The target is a DUF4833 domain-containing protein from Flavobacterium: MAQKDCNAYRNGKFKLVDAASKTTYLIERKGKLQTESIVGTSDKLDFIVNWIDDCTYSLTPTPKTQEFLKSDLVVYTKIIGINAKELVLVTYIKDVPNSEIEMKVQIID

The starting binder is a nanobody, numbered sequentially along its chain: QVQLQESGGGLVQAGGSLRLSCAASGNIRLLWRMGWYRQAPGKEREFVAAIDMRGNTEYADSVKGRFTISRDNAKNTVYLQMNSLKPEDTAVYYCASGSDAYWGQGTQVTVSS

The two are predicted to dock like this:
């Protein structure tokens, strides 16, 4: 892994391919807003971004997203790896042991 | 799709017990709340139980006190312990996730008198 510079990715566009669901998400993080769009649908999920430290942020669903997900669950994300094409992320729920799920997102802008 | 693989179904006598399992993989948002539905022949699919990663549970009235849903977050696996089974519990049981948008193939539970 190259030396982490998480600040470079506080904003950007990313692609997440969830092989298990065969679902592709387009992710845009800009300021305090992360928008996730599902390729092939009109679905759009908005989250409020709060950076906890240089490499860790939380995603709080907006009221519309809470209604869609039937949940107000806040998901924490930590950037644990950066390379030329990808971020390696761990998602987890605060104070819930063993909730960690690792994923990779492709950097597209 | 989320990968959802049910197991543990079978034939059991009334009053007996079965434990269903659902192994899952996928995005945390799809795995945070998982549950079970069932469908008997000629009936609509009905909610049975659900659990989130914090351990909060919900049960249909018809199964309260007899069924217990649990999960192992590290294995991404949800369990349905079914006790005091009755013939009316006979159904195909489906694991579900993602606000019930994703379903497994189902596992048959048959309760004989």
């Amino acid at each position: 892994m190259a030396q982490k510079d998480c600040n470079a990715y506080r904003n950007g566009k990313f692609k997440l391919v969830d092989a298990a669901s065969k679902t592709t998400y387009l992710i845009e993080r800009k300021g305090k807003l992360q928008t996730e769009s599902i390729v092939g649908t009109s679905d759009k999920l908005d989250f409020i971004v709060n950076w906890i430290d240089d490499c860790t942020y939380s995603l709080t669903p907006t009221p519309k997203t809470q209604e869609f997900l039937k949940s107000d669950l806040v998901v924490y994300t930590k950037i644990i790896g950066i390379n030329a094409k990808e971020l390696v992320l761990v998602t987890y729920i605060k104070d819930v042991p063993n909730s960690e799920i690792e994923m990779k997102v492709q950097i597209i802008d | 799709q989320v990968q959802l693989q049910e197991s543990g179904g079978g034939l059991v006598q009334a009053g007996g017990s079965l434990r269903l399992s659902c192994a899952a993989s996928g995005n945390i948002r799809l795995l945070w709340r998982m549950g079970w539905y069932r469908q008997a022949p000629g009936k609509e699919r009905e909610f049975v139980a659900a659990i989130d990663m914090r351990g909060n549970t919900e049960y249909a009235d018809s199964v309260k006190g007899r069924f217990t849903i649990s999960r192992d977050n590290a294995k991404n696996t949800v369990y349905l312990q079914m006790n005091s089974l009755k013939p009316e519990d006979t159904a195909v049981y489906y694991c579900a996730s993602g606000s019930d948008a994703y379903w497994g193939q189902g596992t048959q539970v048959t309760v004989s008198s």

The site spans target strands bearing Tyr25, Glu36, Phe47, Val75 and Ile101, a helix bearing Phe68 and Leu69, and neighboring loops. Every structure and binding outcome here is computed, not measured. Each mutant is built on the current lead, the best design so far.

What happens to predicted affinity when Arg54Leu is introduced into the binder? It falls, and the starting design remains the lead. Arg54, in CDR2, rests against target Val96. Leucine is shorter and uncharged, but the mutant cannot be placed reliably, so contacts offer no explanation.

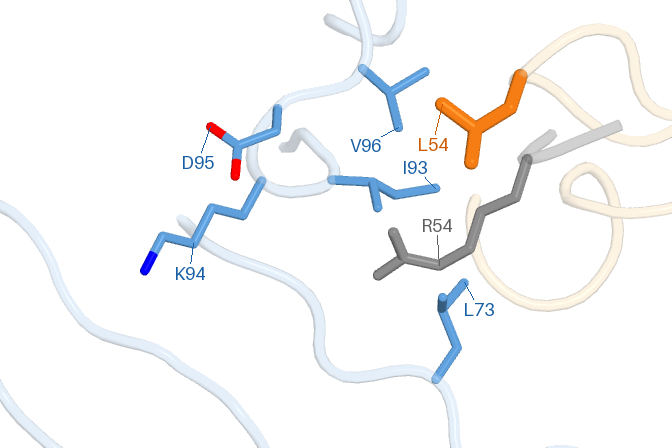
Arg54Leu near target Leu73, Lys94 and Val96, with the old side chain gray, the new one orange and target residues blue. The close-ups each come from a single predicted structure, whose polar contacts are dashed; a bond that most other predictions lack is treated as absent in the text.

How should the CDR1 mutant Gly26Tyr, Arg29Lys, Leu31Arg rank against the current lead in predicted binding? Below it. Originally, Gly26 grazes the target, Leu31 has no steady contact, and Arg29 forms a salt bridge with target Glu36. The mutant's pose is uncertain, and no single mutation can be blamed.

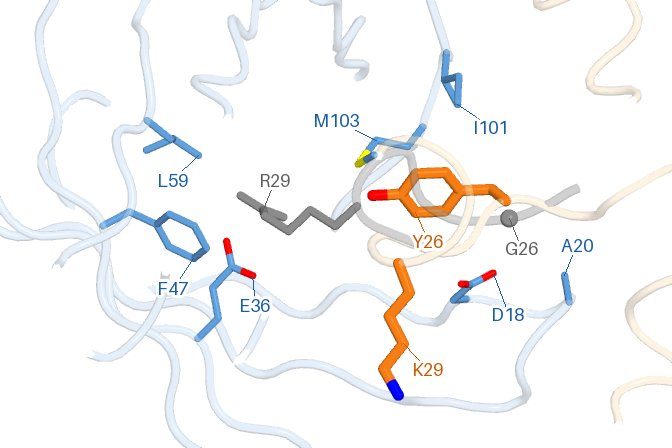
Arg29Lys and Gly26Tyr, overlaid on the earlier pose, near target Asp18, Glu36 and Phe47.

Is Gly26Ser, Ile28Val, Arg54His likely to gain or lose affinity? It is predicted to lose a great deal. Ile28, in CDR1, nestles among target Val75, Thr91, Tyr92 and Ile101. Valine may underfill that hydrophobic pocket, but no dependable pose emerges, and the other mutations could contribute.

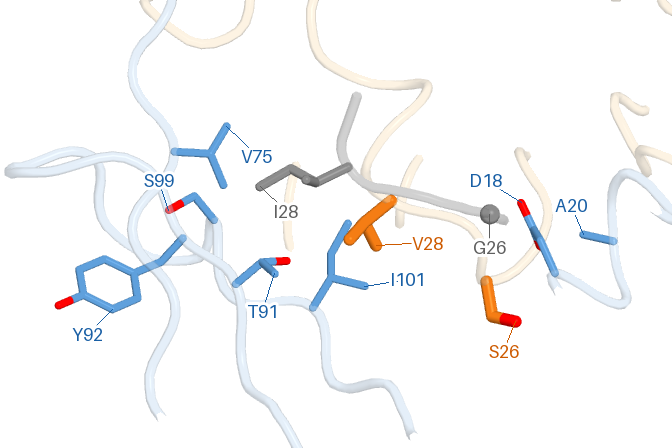
Ile28Val and Gly26Ser, overlaid on the earlier pose, near target Asp18, Val75 and Ile101.

True or false: Ser99Asp would outperform the current lead. True, by a wide predicted margin, and it becomes the lead. In CDR3, Ser99 skims target Phe68, Leu69 and Lys70, while aspartate only brushes Lys70. Charge attraction may help, though no salt bridge appears. The pose shifts: binder Arg29 trades its salt bridge for a hydrogen bond to the target's Leu73 backbone, and binder Met53 moves from target Ile93 to target Ser99.

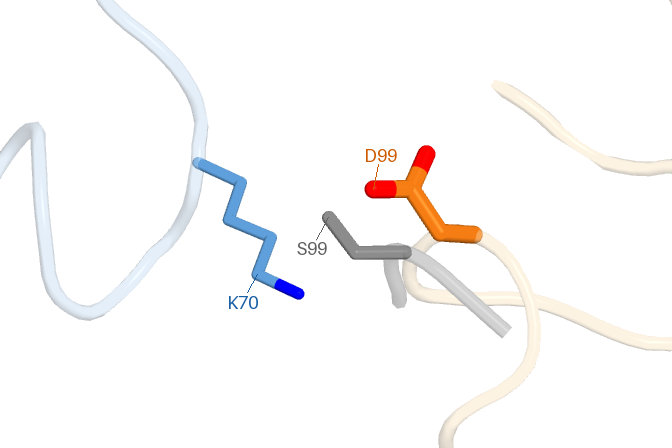
Ser99Asp beside target Lys70, with the old binder overlaid on the new pose.

Claim: Arg29Tyr, Trp32Leu, Tyr102Trp binds better than the current lead. Agree or disagree? Agree, as modelled, and all three are kept. The pose shifts again. Tyr29 gives up arginine's bonds to the target backbone, but hydrogen-bonds to target Glu36 and adds Leu69 to its Phe47 and Val75 contacts. Leu32 reaches target Ser71 and Ile93 as well as Leu73. In CDR3, Trp102 lies against target Phe68 and Leu69, where tyrosine had no steady contact. Broader hydrophobic packing plausibly explains the shared gain.

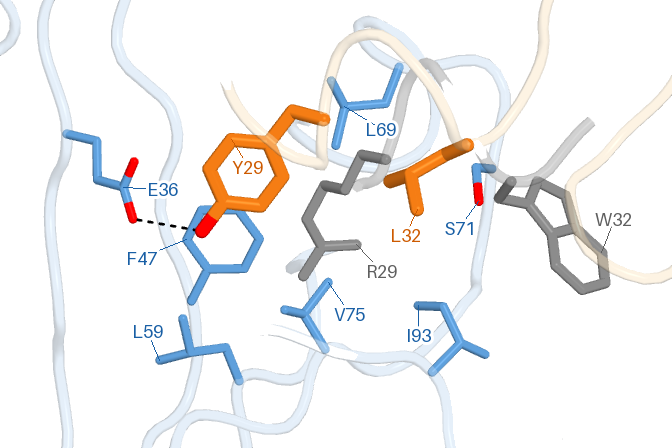
Arg29Tyr and Trp32Leu among target Glu36, Phe47, Leu69 and Ile93.

What does Tyr29Phe do to predicted affinity? It lowers it, so tyrosine stays. Without the hydroxyl, the ring keeps target Phe47 and Leu69 but loses Glu36 and Val75. Binder Asp99 also loses a backbone hydrogen bond with target Phe68. The ring may sit less well without its polar anchor.

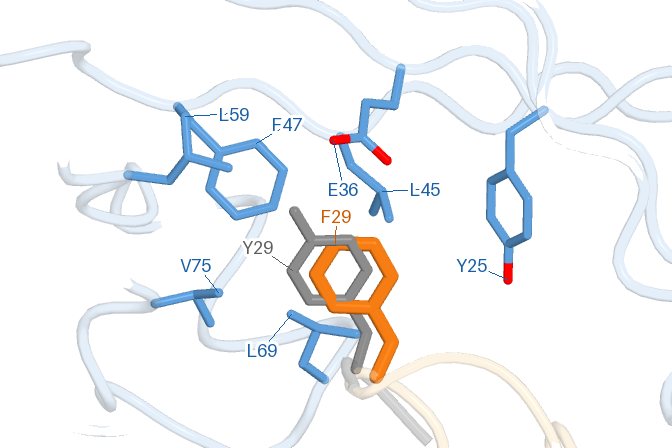
Tyr29Phe near target Glu36, Phe47, Leu69 and Val75.

Where should Arg54Asn, Gly98Ala rank against the current lead? Far below it, by prediction. Arg54 here contacts target Leu73 and Val96 and bonds to the Lys94 backbone, whereas the shorter asparagine hardly reaches the surface. In CDR3, Ala98 firms up glycine's faint contact with target Leu69, but binder Asp99 loses its hold on target Phe68. Either mutation could be responsible.

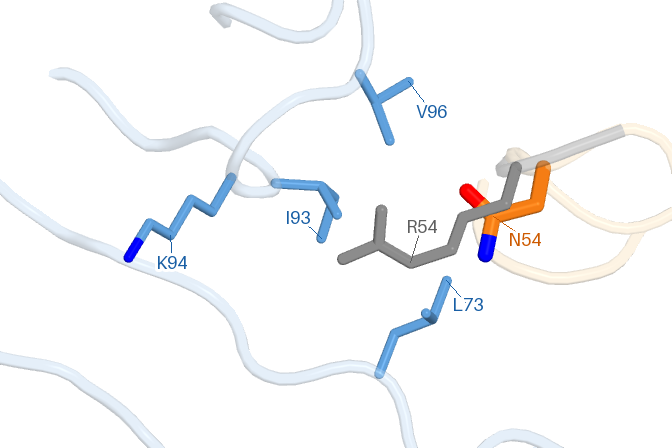
Arg54Asn near target Leu73, Lys94 and Val96.

Assess whether Tyr29Leu, Arg33Tyr is likely to gain or lose affinity. It is predicted to gain, and both mutations join the lead. Leu29 keeps target Phe47 and Leu69 while giving up Glu36 and Val75, so the Glu36 bond is evidently dispensable in this combination. Tyr33, in CDR1, lies against target Lys70 as arginine did, perhaps with less charge repulsion. Binder framework residue Gln3 settles onto target Asp18, Thr23 and Tyr25. Neither mutation can take sole credit.

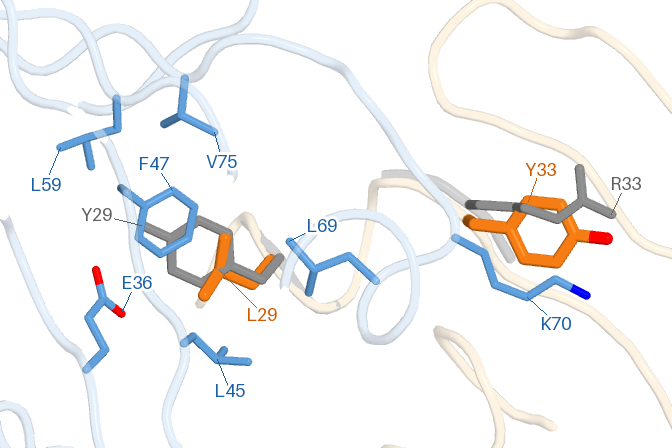
Tyr29Leu and Arg33Tyr near target Phe47, Leu69 and Lys70.

True or false: Tyr33Glu would beat the current lead. False; it is predicted to do far worse and is dropped. Glutamate might seem a natural partner for target Lys70, yet the mutant has no trustworthy pose. Tyrosine's ring lying along the lysine may matter more than an opposite charge.

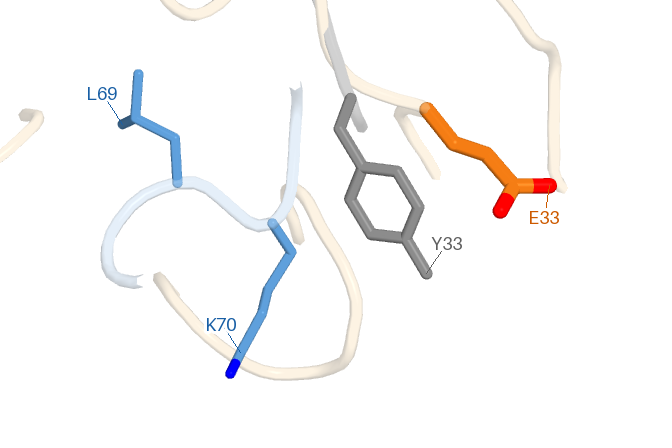
Tyr33Glu beside target Leu69 and Lys70.

Claim: Asn27Val improves on the current lead. Agree or disagree? Disagree; predicted binding is much worse. Asn27, in CDR1, only skims target Leu16, Tyr25, Ile101 and Met103. Valine presses against Tyr25, while binder Gln3 loses its hydrogen bond to that residue and its contacts with target Asp18 and Thr23. The branched side chain may disturb the neighboring fit.

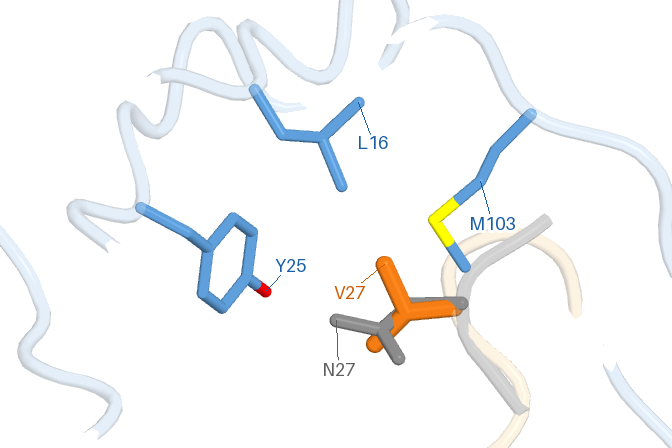
Asn27Val near target Leu16, Tyr25 and Met103.

How does predicted affinity respond to Ile28Met? It holds about steady, and the lead keeps isoleucine. Both side chains touch target Val75, Thr91, Tyr92, Ile93 and Ile101, suggesting that a flexible hydrophobic residue of similar size suits this pocket too.

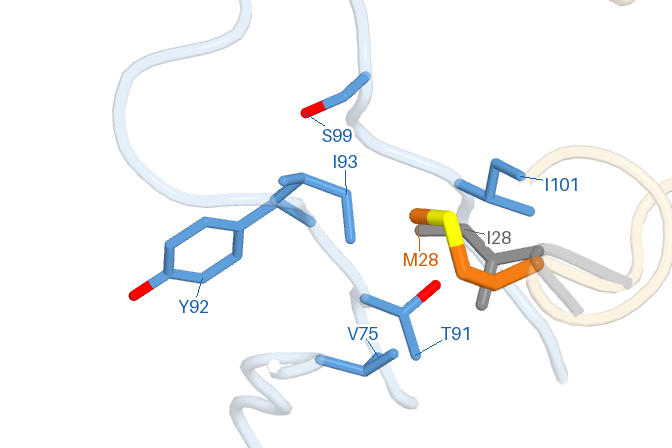
Ile28Met among target Val75, Thr91, Tyr92, Ile93 and Ile101.

How should Ile28Tyr rank against the current lead? Far below it in predicted binding. Tyrosine keeps target Val75 and Thr91, reaches Met103 and hydrogen-bonds to Glu36, but leaves Tyr92, Ile93 and Ile101. The ring seems too bulky to sit where isoleucine does.

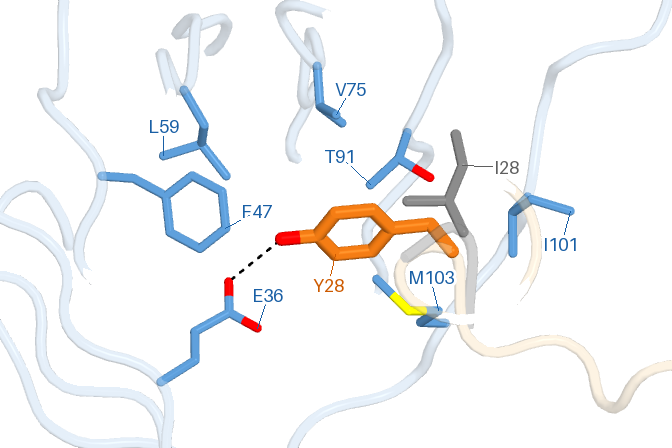
Ile28Tyr near target Glu36, Val75, Thr91 and Met103.

Is Leu30Asn likely to gain or lose affinity? A loss is predicted, so leucine stays. Either residue at this CDR1 position merely grazes target Tyr25, but in the mutant binder Gln3 no longer rests against target Asp18, Thr23 and Tyr25. The effect may be indirect, through loop shape.

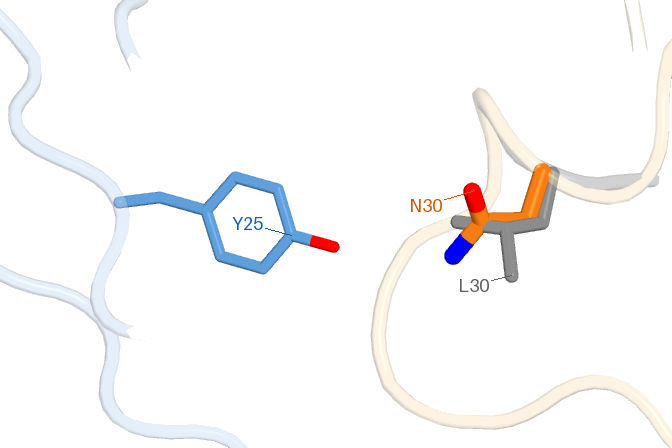
Leu30Asn beside target Tyr25.

True or false: Leu32Gln, Arg54Ile, Trp102Tyr would outperform the current lead. False; it is expected to fall far short. In the lead, Leu32 contacts target Ser71 and Ile93, Arg54 just brushes Leu73, and Trp102 covers Phe68 and Leu69 while bonding to Tyr25. A polar residue at 32 and a smaller ring at 102 could weaken that packing, but the pose is too uncertain to tell.

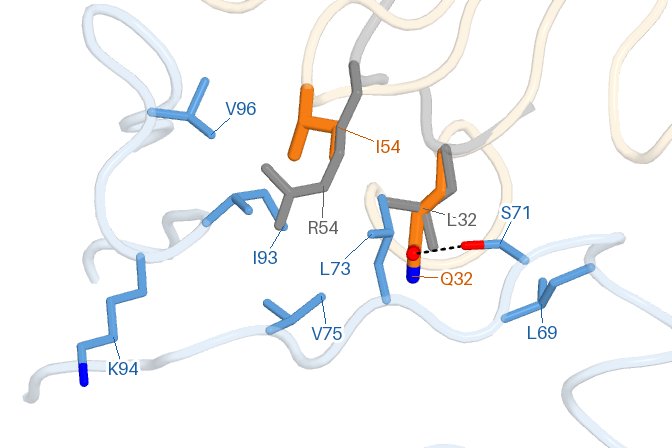
Leu32Gln and Arg54Ile near target Ser71, Leu73 and Ile93.

Claim: Ile28Val, Tyr33Asn is a better binder than the current lead. Agree or disagree? Disagree; it is modelled as much worse. Valine retains only target Thr91 and Ile101 from the pocket. Asn33 stays against target Lys70 and adds a bond to its backbone, while binder Gln3 loses target Asp18 and Tyr25. An underfilled pocket is one plausible cause.

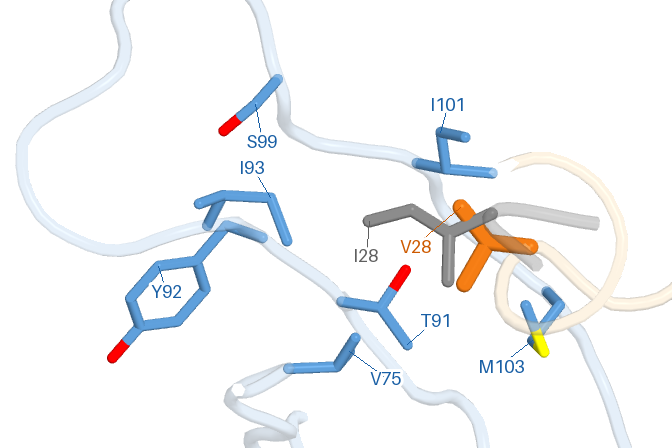
Ile28Val near target Val75, Thr91, Ile93 and Ile101.

What happens to predicted affinity with Leu30Met, Leu32Ile, Gly98Trp? It falls sharply, and none is kept. Met30 remains peripheral, Ile32 swaps target Ile93 for Leu73, and Trp98 lies against target Phe68 and Leu69, which glycine only skimmed. Binder Gln3 loses target Asp18, Thr23 and its bond to Tyr25, so the added bulk may unseat the binder.

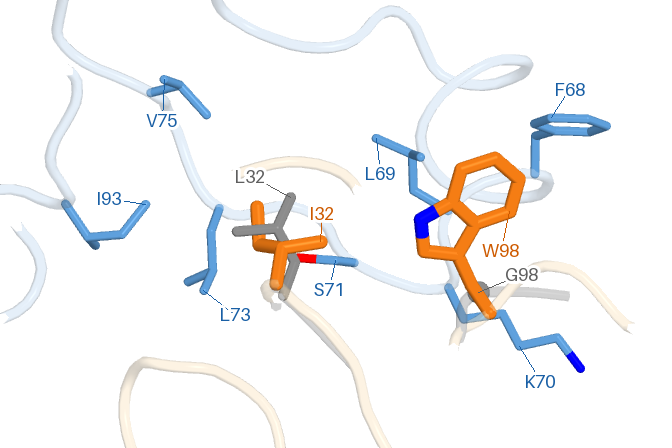
Leu32Ile and Gly98Trp near target Phe68, Leu69, Leu73 and Ile93.

Where should Ile28Val, Gly98Phe rank against the current lead? Far below it, as computed. Valine again loses target Val75, Tyr92 and Ile93. Phe98 gains firm contact with target Phe68 and Leu69, but binder Gln3 again slips from target Asp18 and Thr23. The two mutations' effects cannot be separated.

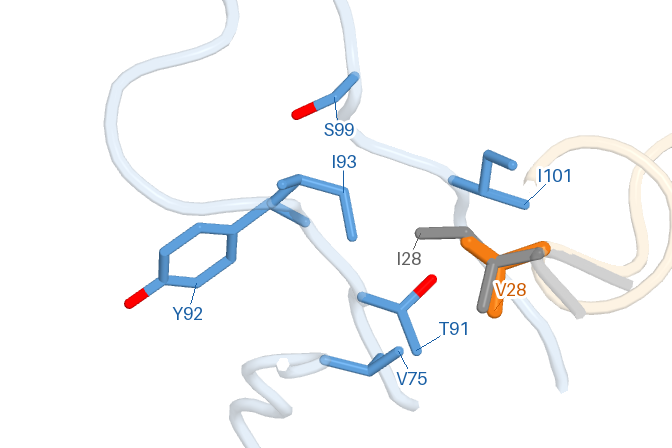
Ile28Val near target Val75, Thr91, Tyr92 and Ile101.

The best design overall carries Arg29Leu, Trp32Leu, Arg33Tyr, Ser99Asp and Tyr102Trp, and is predicted to bind far better than the start, with a confidently modelled interface: QVQLQESGGGLVQAGGSLRLSCAASGNILLLLYMGWYRQAPGKEREFVAAIDMRGNTEYADSVKGRFTISRDNAKNTVYLQMNSLKPEDTAVYYCASGDDAWWGQGTQVTVSS

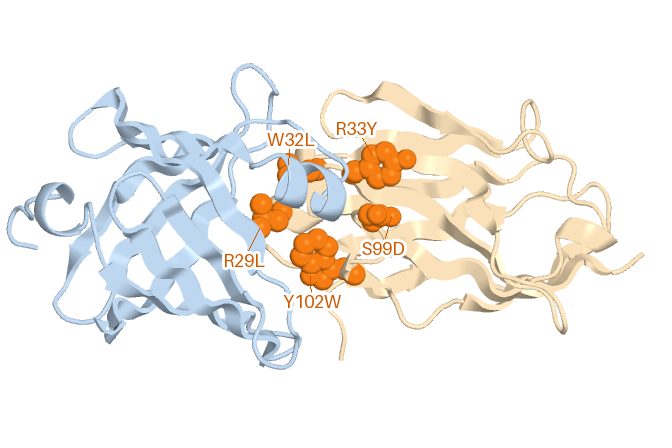
The final complex, with the target pale blue, the binder pale orange and side chains that differ from the start as orange spheres.

For this target, the predictions favor a largely hydrophobic CDR1: isoleucine or methionine at binder position 28 in the Val75 and Ile101 pocket, leucine at 29 against Phe47 and Leu69, leucine at 32 against Ile93, and tyrosine at 33 along Lys70. In CDR3 they favor Asp99, the clearest single gain, and Trp102 over target Phe68 and Leu69, although positions 29, 32, 33 and 102 improved only in combinations. They also favor keeping binder Asn27, Leu30 and Arg54, and preserving Gln3's hold around target Tyr25. They weigh against tyrosine at 28, glutamate at 33 and, on evidence from combined mutations only, valine at 28 or a side chain in place of Gly98.